# Designing a minibinder against phage tail assembly chaperone G

The target is phage tail assembly chaperone G from Bacillus velezensis, or possibly one domain of it.

Target sequence: MAQKKHITIKLYNEKEGKFQTYVAVRKNADYLYEALGLLAEAEELETMREGIPLLKKQIAFVVKYFNKQFTQKQFEEGLEPYEIRDEVSRILSEICGFLPIADIEDKEGQSDFLEQ

Starting binder, 85 residues: DEDDFELRSENRSLRVEDGVLYLSRKGGGSREFRAQVPDWVLRRLEKKIRPEELNEEETKKALSRIYLFFFFFFGFVIVDFPKRQ

The site on the target is mostly helical, spanning parts of A35 to Q58 and R85 to L99. It mixes hydrophobic residues such as L38, L39, L92 and F98 with polar and charged ones such as E43, E46, R85 and S89.

Every structure and binding effect described here comes from a prediction model, not a laboratory test. Each candidate makes replacements in the baseline, the best binder so far, and is compared with it.

1. Problem: L68H and F72M alter the binder's second helix, whose contacts are unknown because the starting design cannot be placed reliably on the target. Would they tighten or loosen the grip? Solution: Loosen it, the model predicts. Placement stays uncertain, so contacts cannot explain the decline, and the start remains the baseline.

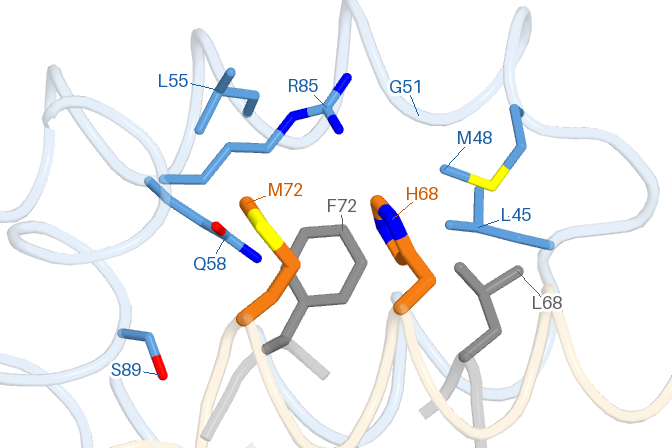
F72M and L68H, with old side chains gray, new ones orange and target residues, including L45, M48 and L55, blue. Throughout, dashed lines are the polar contacts of just the one model drawn; the text follows the consensus of the predictions, so the two can differ.

2. Problem: W40F and V41I change the first helix and F69L the second, again with no known contacts beforehand. What is the verdict? Solution: Beneficial, by prediction, and all three enter the baseline. The binder now settles into place, with F40 against target F98, I41 grazing L39 and E43, and L69 against A42 and E43. The reshaped hydrophobic surface probably fits better, though no single replacement can take the credit.

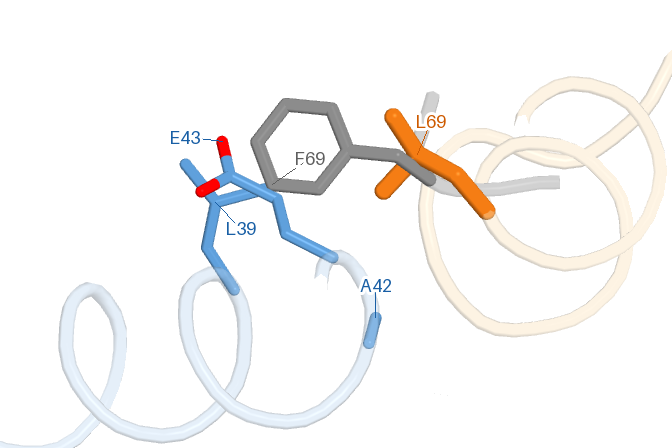
F69L with target L39, A42 and E43.

3. Problem: Binder F73, in the second helix, nestles among target L38, L39, L92 and F98 and makes a backbone hydrogen bond to S89. Is F73Y likely to harm binding? Solution: Yes, the predicted harm is large, and the binder loses its clear position. Tyrosine adds only a hydroxyl, which is probably costly to bury among these oily side chains.

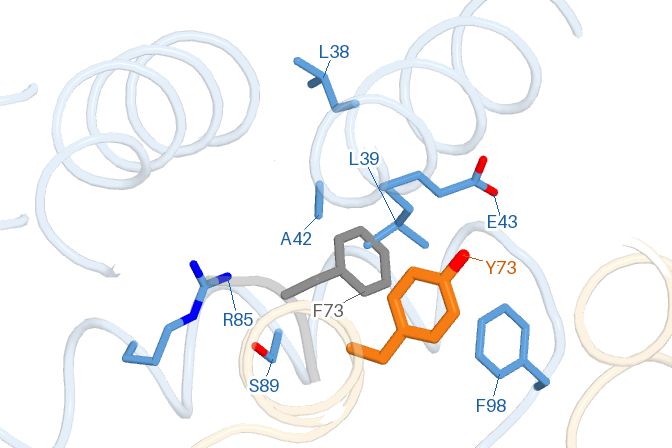
F73Y with target residues including L38, L39, S89 and F98.

4. Problem: Binder G75, in the loop after the second helix, just brushes target S89. Does G75P make the binder less sticky? Solution: No, it is predicted to be stickier, and P75 is kept. Proline rests against target S89 and S93 and may also stiffen the loop. Binder F74 gains a backbone hydrogen bond to target R85, and F76 now leans on that arginine, while the backbone bonds from F72 to R85 and F73 to S89 disappear.

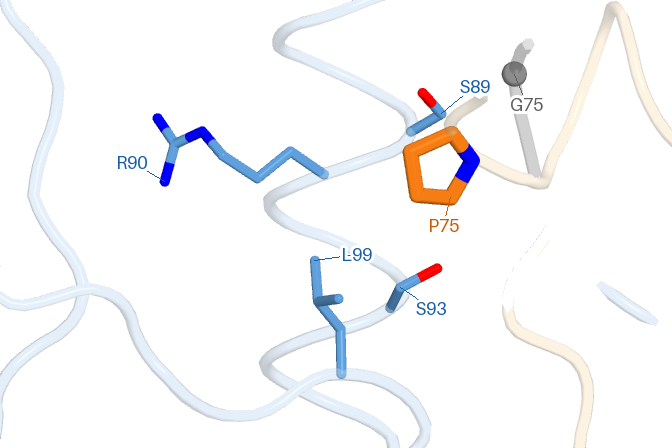
G75P with target S89, R90, S93 and L99.

5. Problem: Binder E52 lies in a loop with no lasting target contact. Would E52V tighten or loosen the grip? Solution: Loosen it, according to the model, so E52 stays. Valine makes no consistent contact either, and the interface offers no explanation.

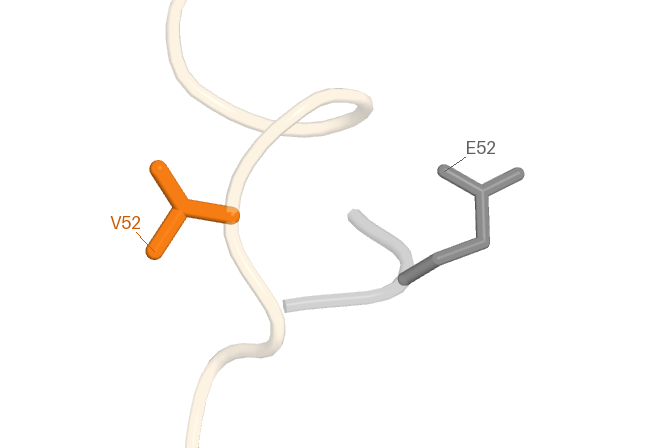
E52V, with the old binder overlaid on the new pose and no target residue close enough to draw.

6. Problem: Binder F72 lies against target L45, M48, G51 and L55, with a backbone hydrogen bond to Q58, while F73 meets L38, L39, A42, L92 and F98. What is the verdict on F72V with F73Y? Solution: Strongly detrimental in the prediction, with no dependable placement. Valine probably fills less of the space that the ring occupied, but F73Y alone already fares badly, so the share due to F72V is unknown.

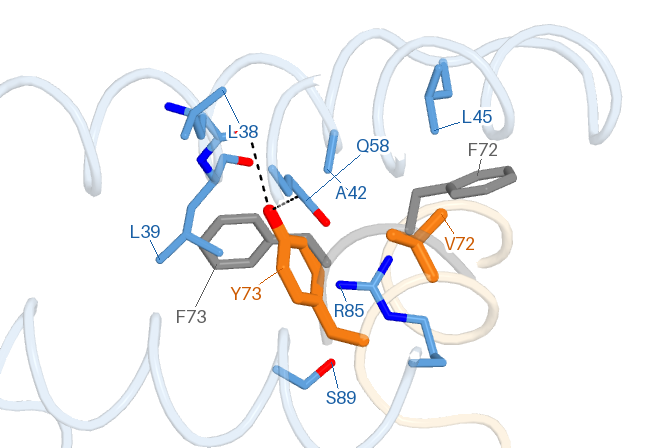
F73Y and F72V with target residues including L38, L39, L45 and Q58.

7. Problem: Binder R34, on the fourth strand, has no regular target partner, whereas F72 covers the patch around target L45 and M48. Is R34Y with F72L likely to be harmful? Solution: Yes, predicted binding is far worse, and the docking becomes uncertain. Leucine is hydrophobic but may not substitute for a broad, flat ring, although R34Y could also contribute.

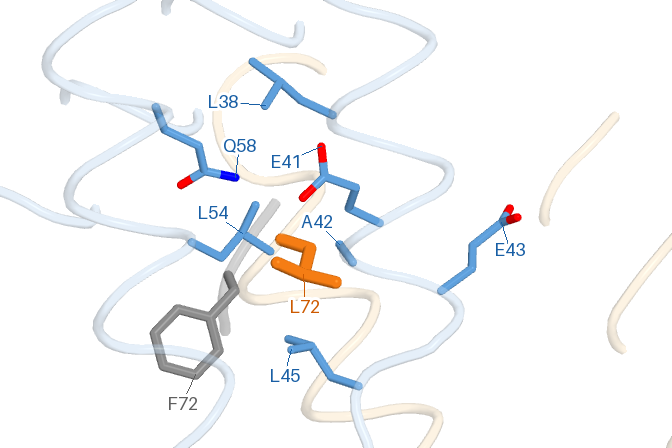
F72L overlaid on the earlier pose, with target residues including A42, L45 and Q58.

8. Problem: Beyond binder F72 and its hydrophobic patch, F74 touches target L39 and F98 and bonds through the backbone to R85, and P75 meets S89 and S93. Do F72R, F74L and P75A make the binder less sticky? Solution: Yes, much less, the model predicts, and no clear binding mode survives. Adding a charge, removing two aromatic rings and relaxing the loop could each be responsible.

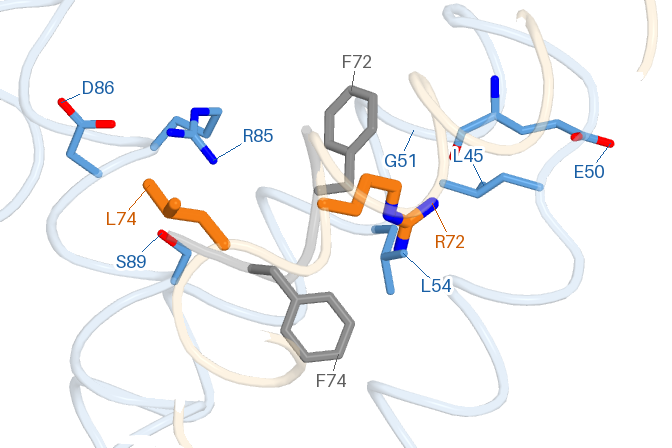
F72R and F74L overlaid on the earlier pose, with target residues including L45, G51 and R85.

9. Problem: Binder F73 occupies the pocket lined by target L38, L39, A42, L92 and F98. Would F73G tighten or loosen the grip? Solution: Loosen it greatly, by prediction, leaving the binder without a trustworthy position. Glycine has no side chain to fill the pocket and may also destabilize the end of the helix.

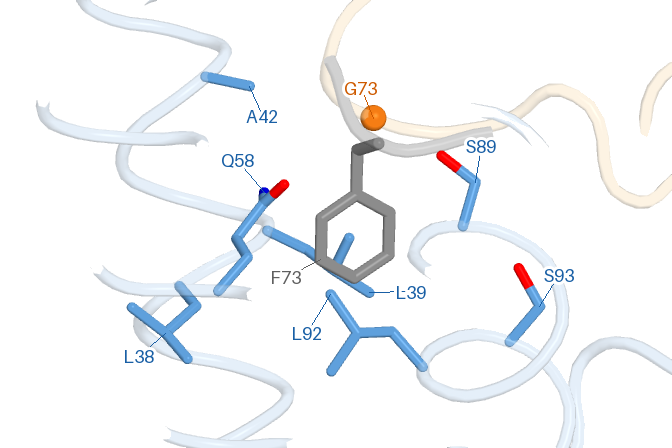
F73G with target residues including L38, L39, A42 and L92.

10. Problem: Binder P38, in the loop before the first helix, sits against target F98. What is the verdict on P38G? Solution: The computed effect is strongly detrimental, and the binder's placement becomes doubtful. Proline fits well against aromatic rings and restrains the backbone, and glycine probably gives up both benefits.

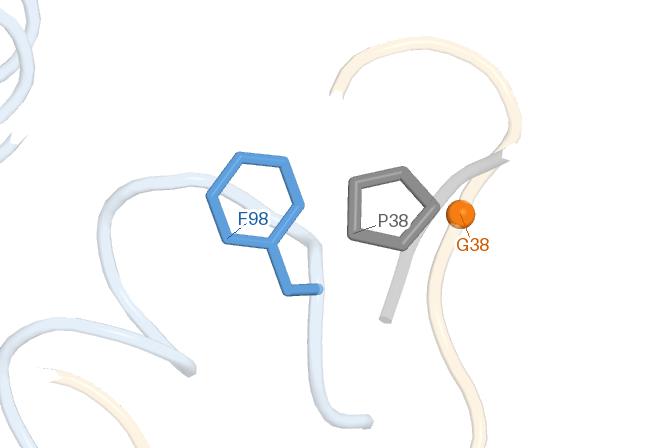
P38G with target F98.

11. Problem: Binder loop residue Q36 rests on target L99, and F76, on the fifth strand, rests on R85. Is Q36M with F76L likely to be harmful? Solution: No, it is predicted to help, and both join the baseline. M36 only grazes L99, and L76 only grazes R85. These lighter contacts do not explain the gain, and the two effects cannot be separated.

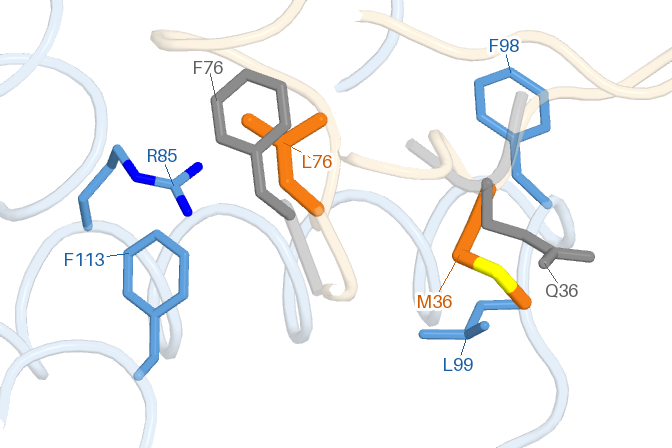
F76L and Q36M with target R85, F98, L99 and F113.

12. Problem: Binder loop residue V37 has no persistent target contact, and F70, in the second helix, skims target R85. Do V37I and F70L make the binder less sticky? Solution: No, it is expected to be stickier, and both carry forward. Their own contacts are unchanged, but binder I41 now presses on target F98. A small rearrangement within the binder may bring the first helix into better contact.

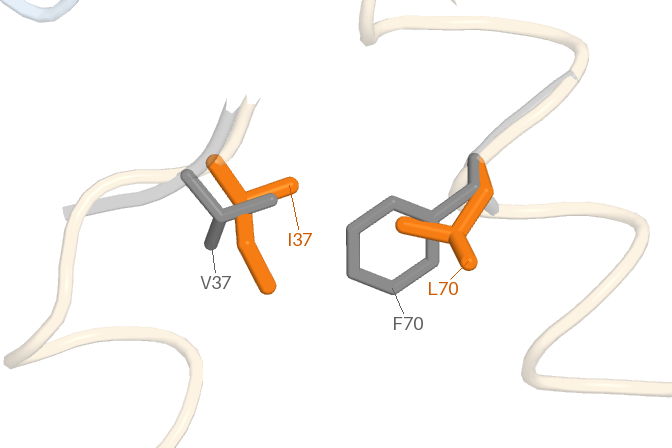
F70L and V37I, with no target residue close enough to draw.

13. Problem: Binder R50 sits in a loop without a steady partner on the target. Would R50E tighten or loosen the grip? Solution: Loosen it greatly, the model predicts. E50 finds no partner either, yet the binder shifts and I41 loses its contact with target F98. The charge reversal may act indirectly, perhaps through the binder's fold, but local contacts do not show how.

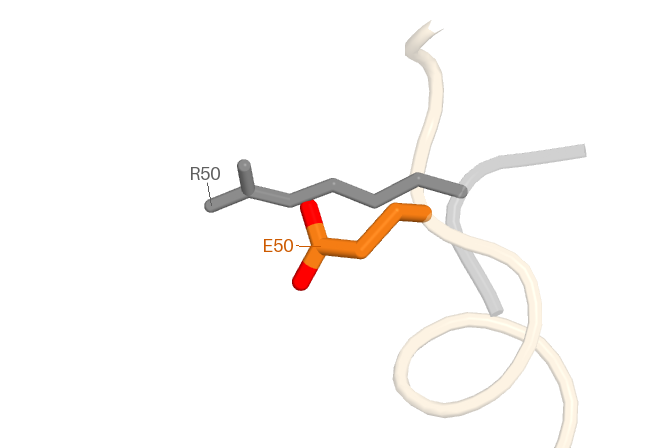
R50E, with the old binder overlaid on the new pose and no target residue near enough to show.

14. Problem: In the current baseline, binder F73 contacts target L38, L39, L92 and F98. What is the verdict on F73G in this setting? Solution: Strongly detrimental, by prediction. G73 makes only glancing contact with target L39, S89 and S93. Elsewhere, binder L23 reaches target F113 and binder F33 reaches G109 and F113, but these additions apparently cannot make up for the missing ring.

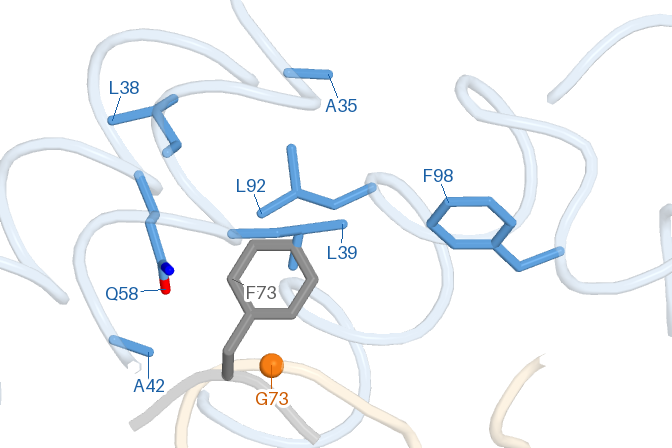
F73G with target residues including L38, L39, L92 and F98.

15. Problem: F73L puts a branched hydrophobic side chain where the binder's ring meets target L38, L39, L92 and F98. Is it likely to be harmful? Solution: Yes, modelled binding is far worse, with no reliable docking. Hydrophobicity alone seems insufficient. Together with the tyrosine and glycine results, this suggests a pocket suited to a large, flat, wholly nonpolar side chain.

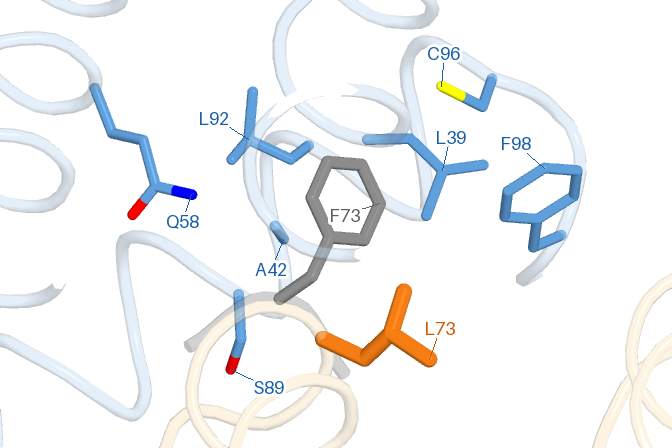
F73L overlaid on the earlier pose, with target residues including L39, L92 and F98.

16. Problem: Binder F71, in the second helix, lies against target R85 and makes a backbone hydrogen bond to it, while F73 fills its leucine-rich pocket. Do F71Q and F73G make the binder less sticky? Solution: Yes, far less in the prediction, and its position is unresolved. F73G alone causes a large loss, so this says little about glutamine at 71.

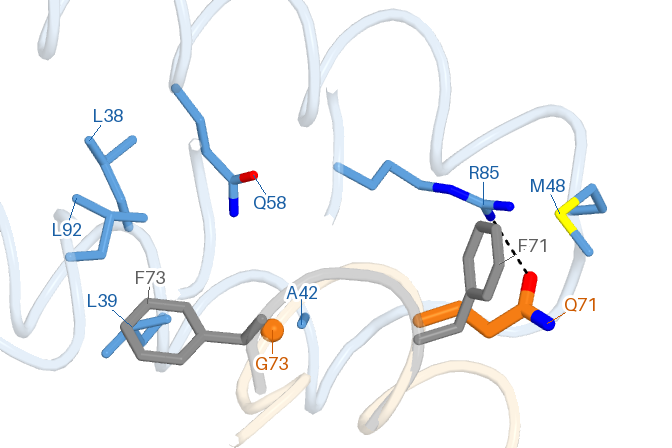
F73G and F71Q with target residues including L38, L39, R85 and L92.

17. Problem: Binder K83, in a loop near the end of the chain, makes no sustained target contact. Would K83E tighten or loosen the grip? Solution: Likely neither, as predicted binding is about the same, and the baseline keeps K83. E83 also stays out of regular contact, consistent with a position that matters little to the interface.

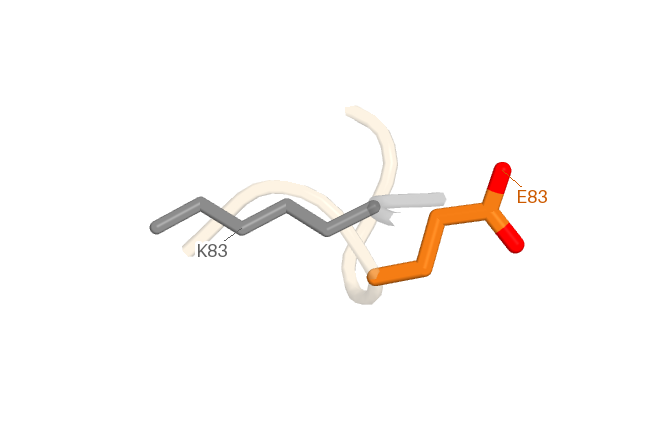
K83E, with no target residue close enough to draw.

18. Problem: Binder M36 brushes target L99, F71 lies against R85, and F74 touches L39 and F98, with both phenylalanines making backbone hydrogen bonds to R85. What is the verdict on M36Y, F71W and F74S? Solution: Strongly detrimental, the model says, and it finds no convincing placement. Serine probably gives up hydrophobic contact at 74, though the bulkier residues at 36 and 71 could also interfere.

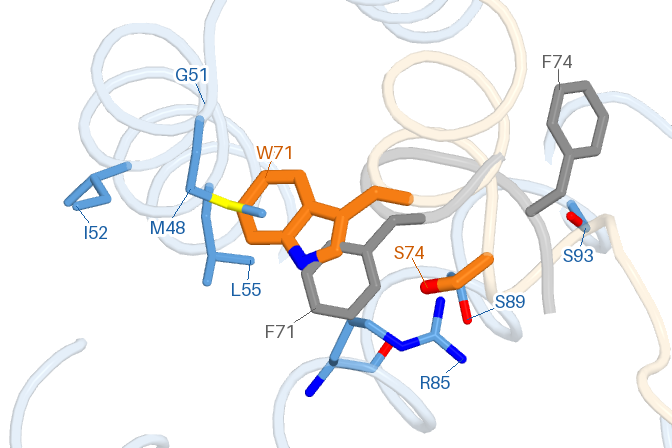
F71W and F74S overlaid on the earlier pose, with target residues including M48, R85 and S89.

19. Problem: Binder K61, in the second helix, has no stable target contact, while F73 sits among target L38, L39, L92 and F98. Is K61R with F73G likely to be harmful? Solution: Yes, the predicted loss is large, and the baseline stands. The binder shifts, G73 only skims target L39, S89 and S93, and binder L76 leaves R85. Binder R61 and R25 form salt bridges to target E46 and E115, respectively, and binder L23 and F33 meet F113. These gains apparently cannot compensate for an emptied pocket.

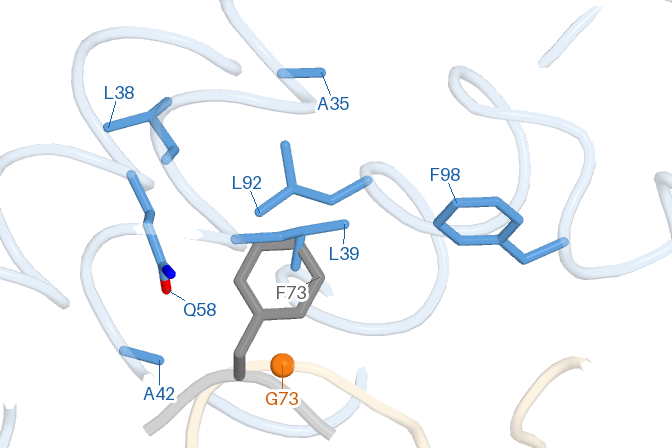
F73G with target residues including A35, L39, L92 and F98.

The best design overall is candidate 12, which carries Q36M, V37I, W40F, V41I, F69L, F70L, G75P and F76L. It is predicted to bind far better than the start, with a confidently modelled interface.

Final sequence: DEDDFELRSENRSLRVEDGVLYLSRKGGGSREFRAMIPDFILRRLEKKIRPEELNEEETKKALSRIYLLLFFFFPLVIVDFPKRQ

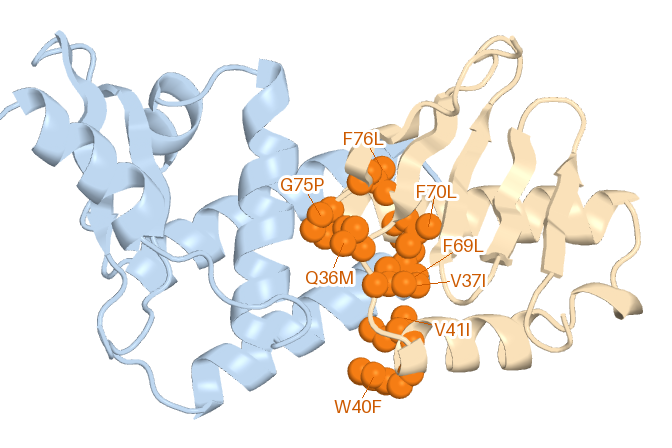
The final complex, with the target pale blue, the binder pale orange and side chains that differ from the start as orange spheres.

The predictions favor a binder that covers this target's hydrophobic surface with three consecutive phenylalanines. The clearest preference is for F73, against target L38, L39, L92 and F98, where tyrosine, leucine and glycine each fare far worse. Binder F72 covers target L45, M48, G51 and L55, and F74 covers L39 and F98. Both look worth keeping, although they are only ever replaced in combination.

Around that core, the model favors two prolines, P38 against target F98 and P75 against S89 and S93. Hydrophobic binder residues extend the contact, with F40 and I41 on target F98, L68 on L45 through M48, L69 on A42 and E43, and F71 and L76 along R85. Positive side chains meet the acidic edge, where binder R44 pairs with target E43 and R65 with E44 and E46, though neither arginine is tested by replacement. Backbone hydrogen bonds link binder F71 and F74 to target R85, and F72 to Q58.

The predictions argue against shrinking the ring at binder position 73 or adding polarity to it, putting glycine at 38, and trading the core for peripheral contacts. They also disfavor R50E and E52V, a reminder that a residue without steady target contact is not necessarily free to change.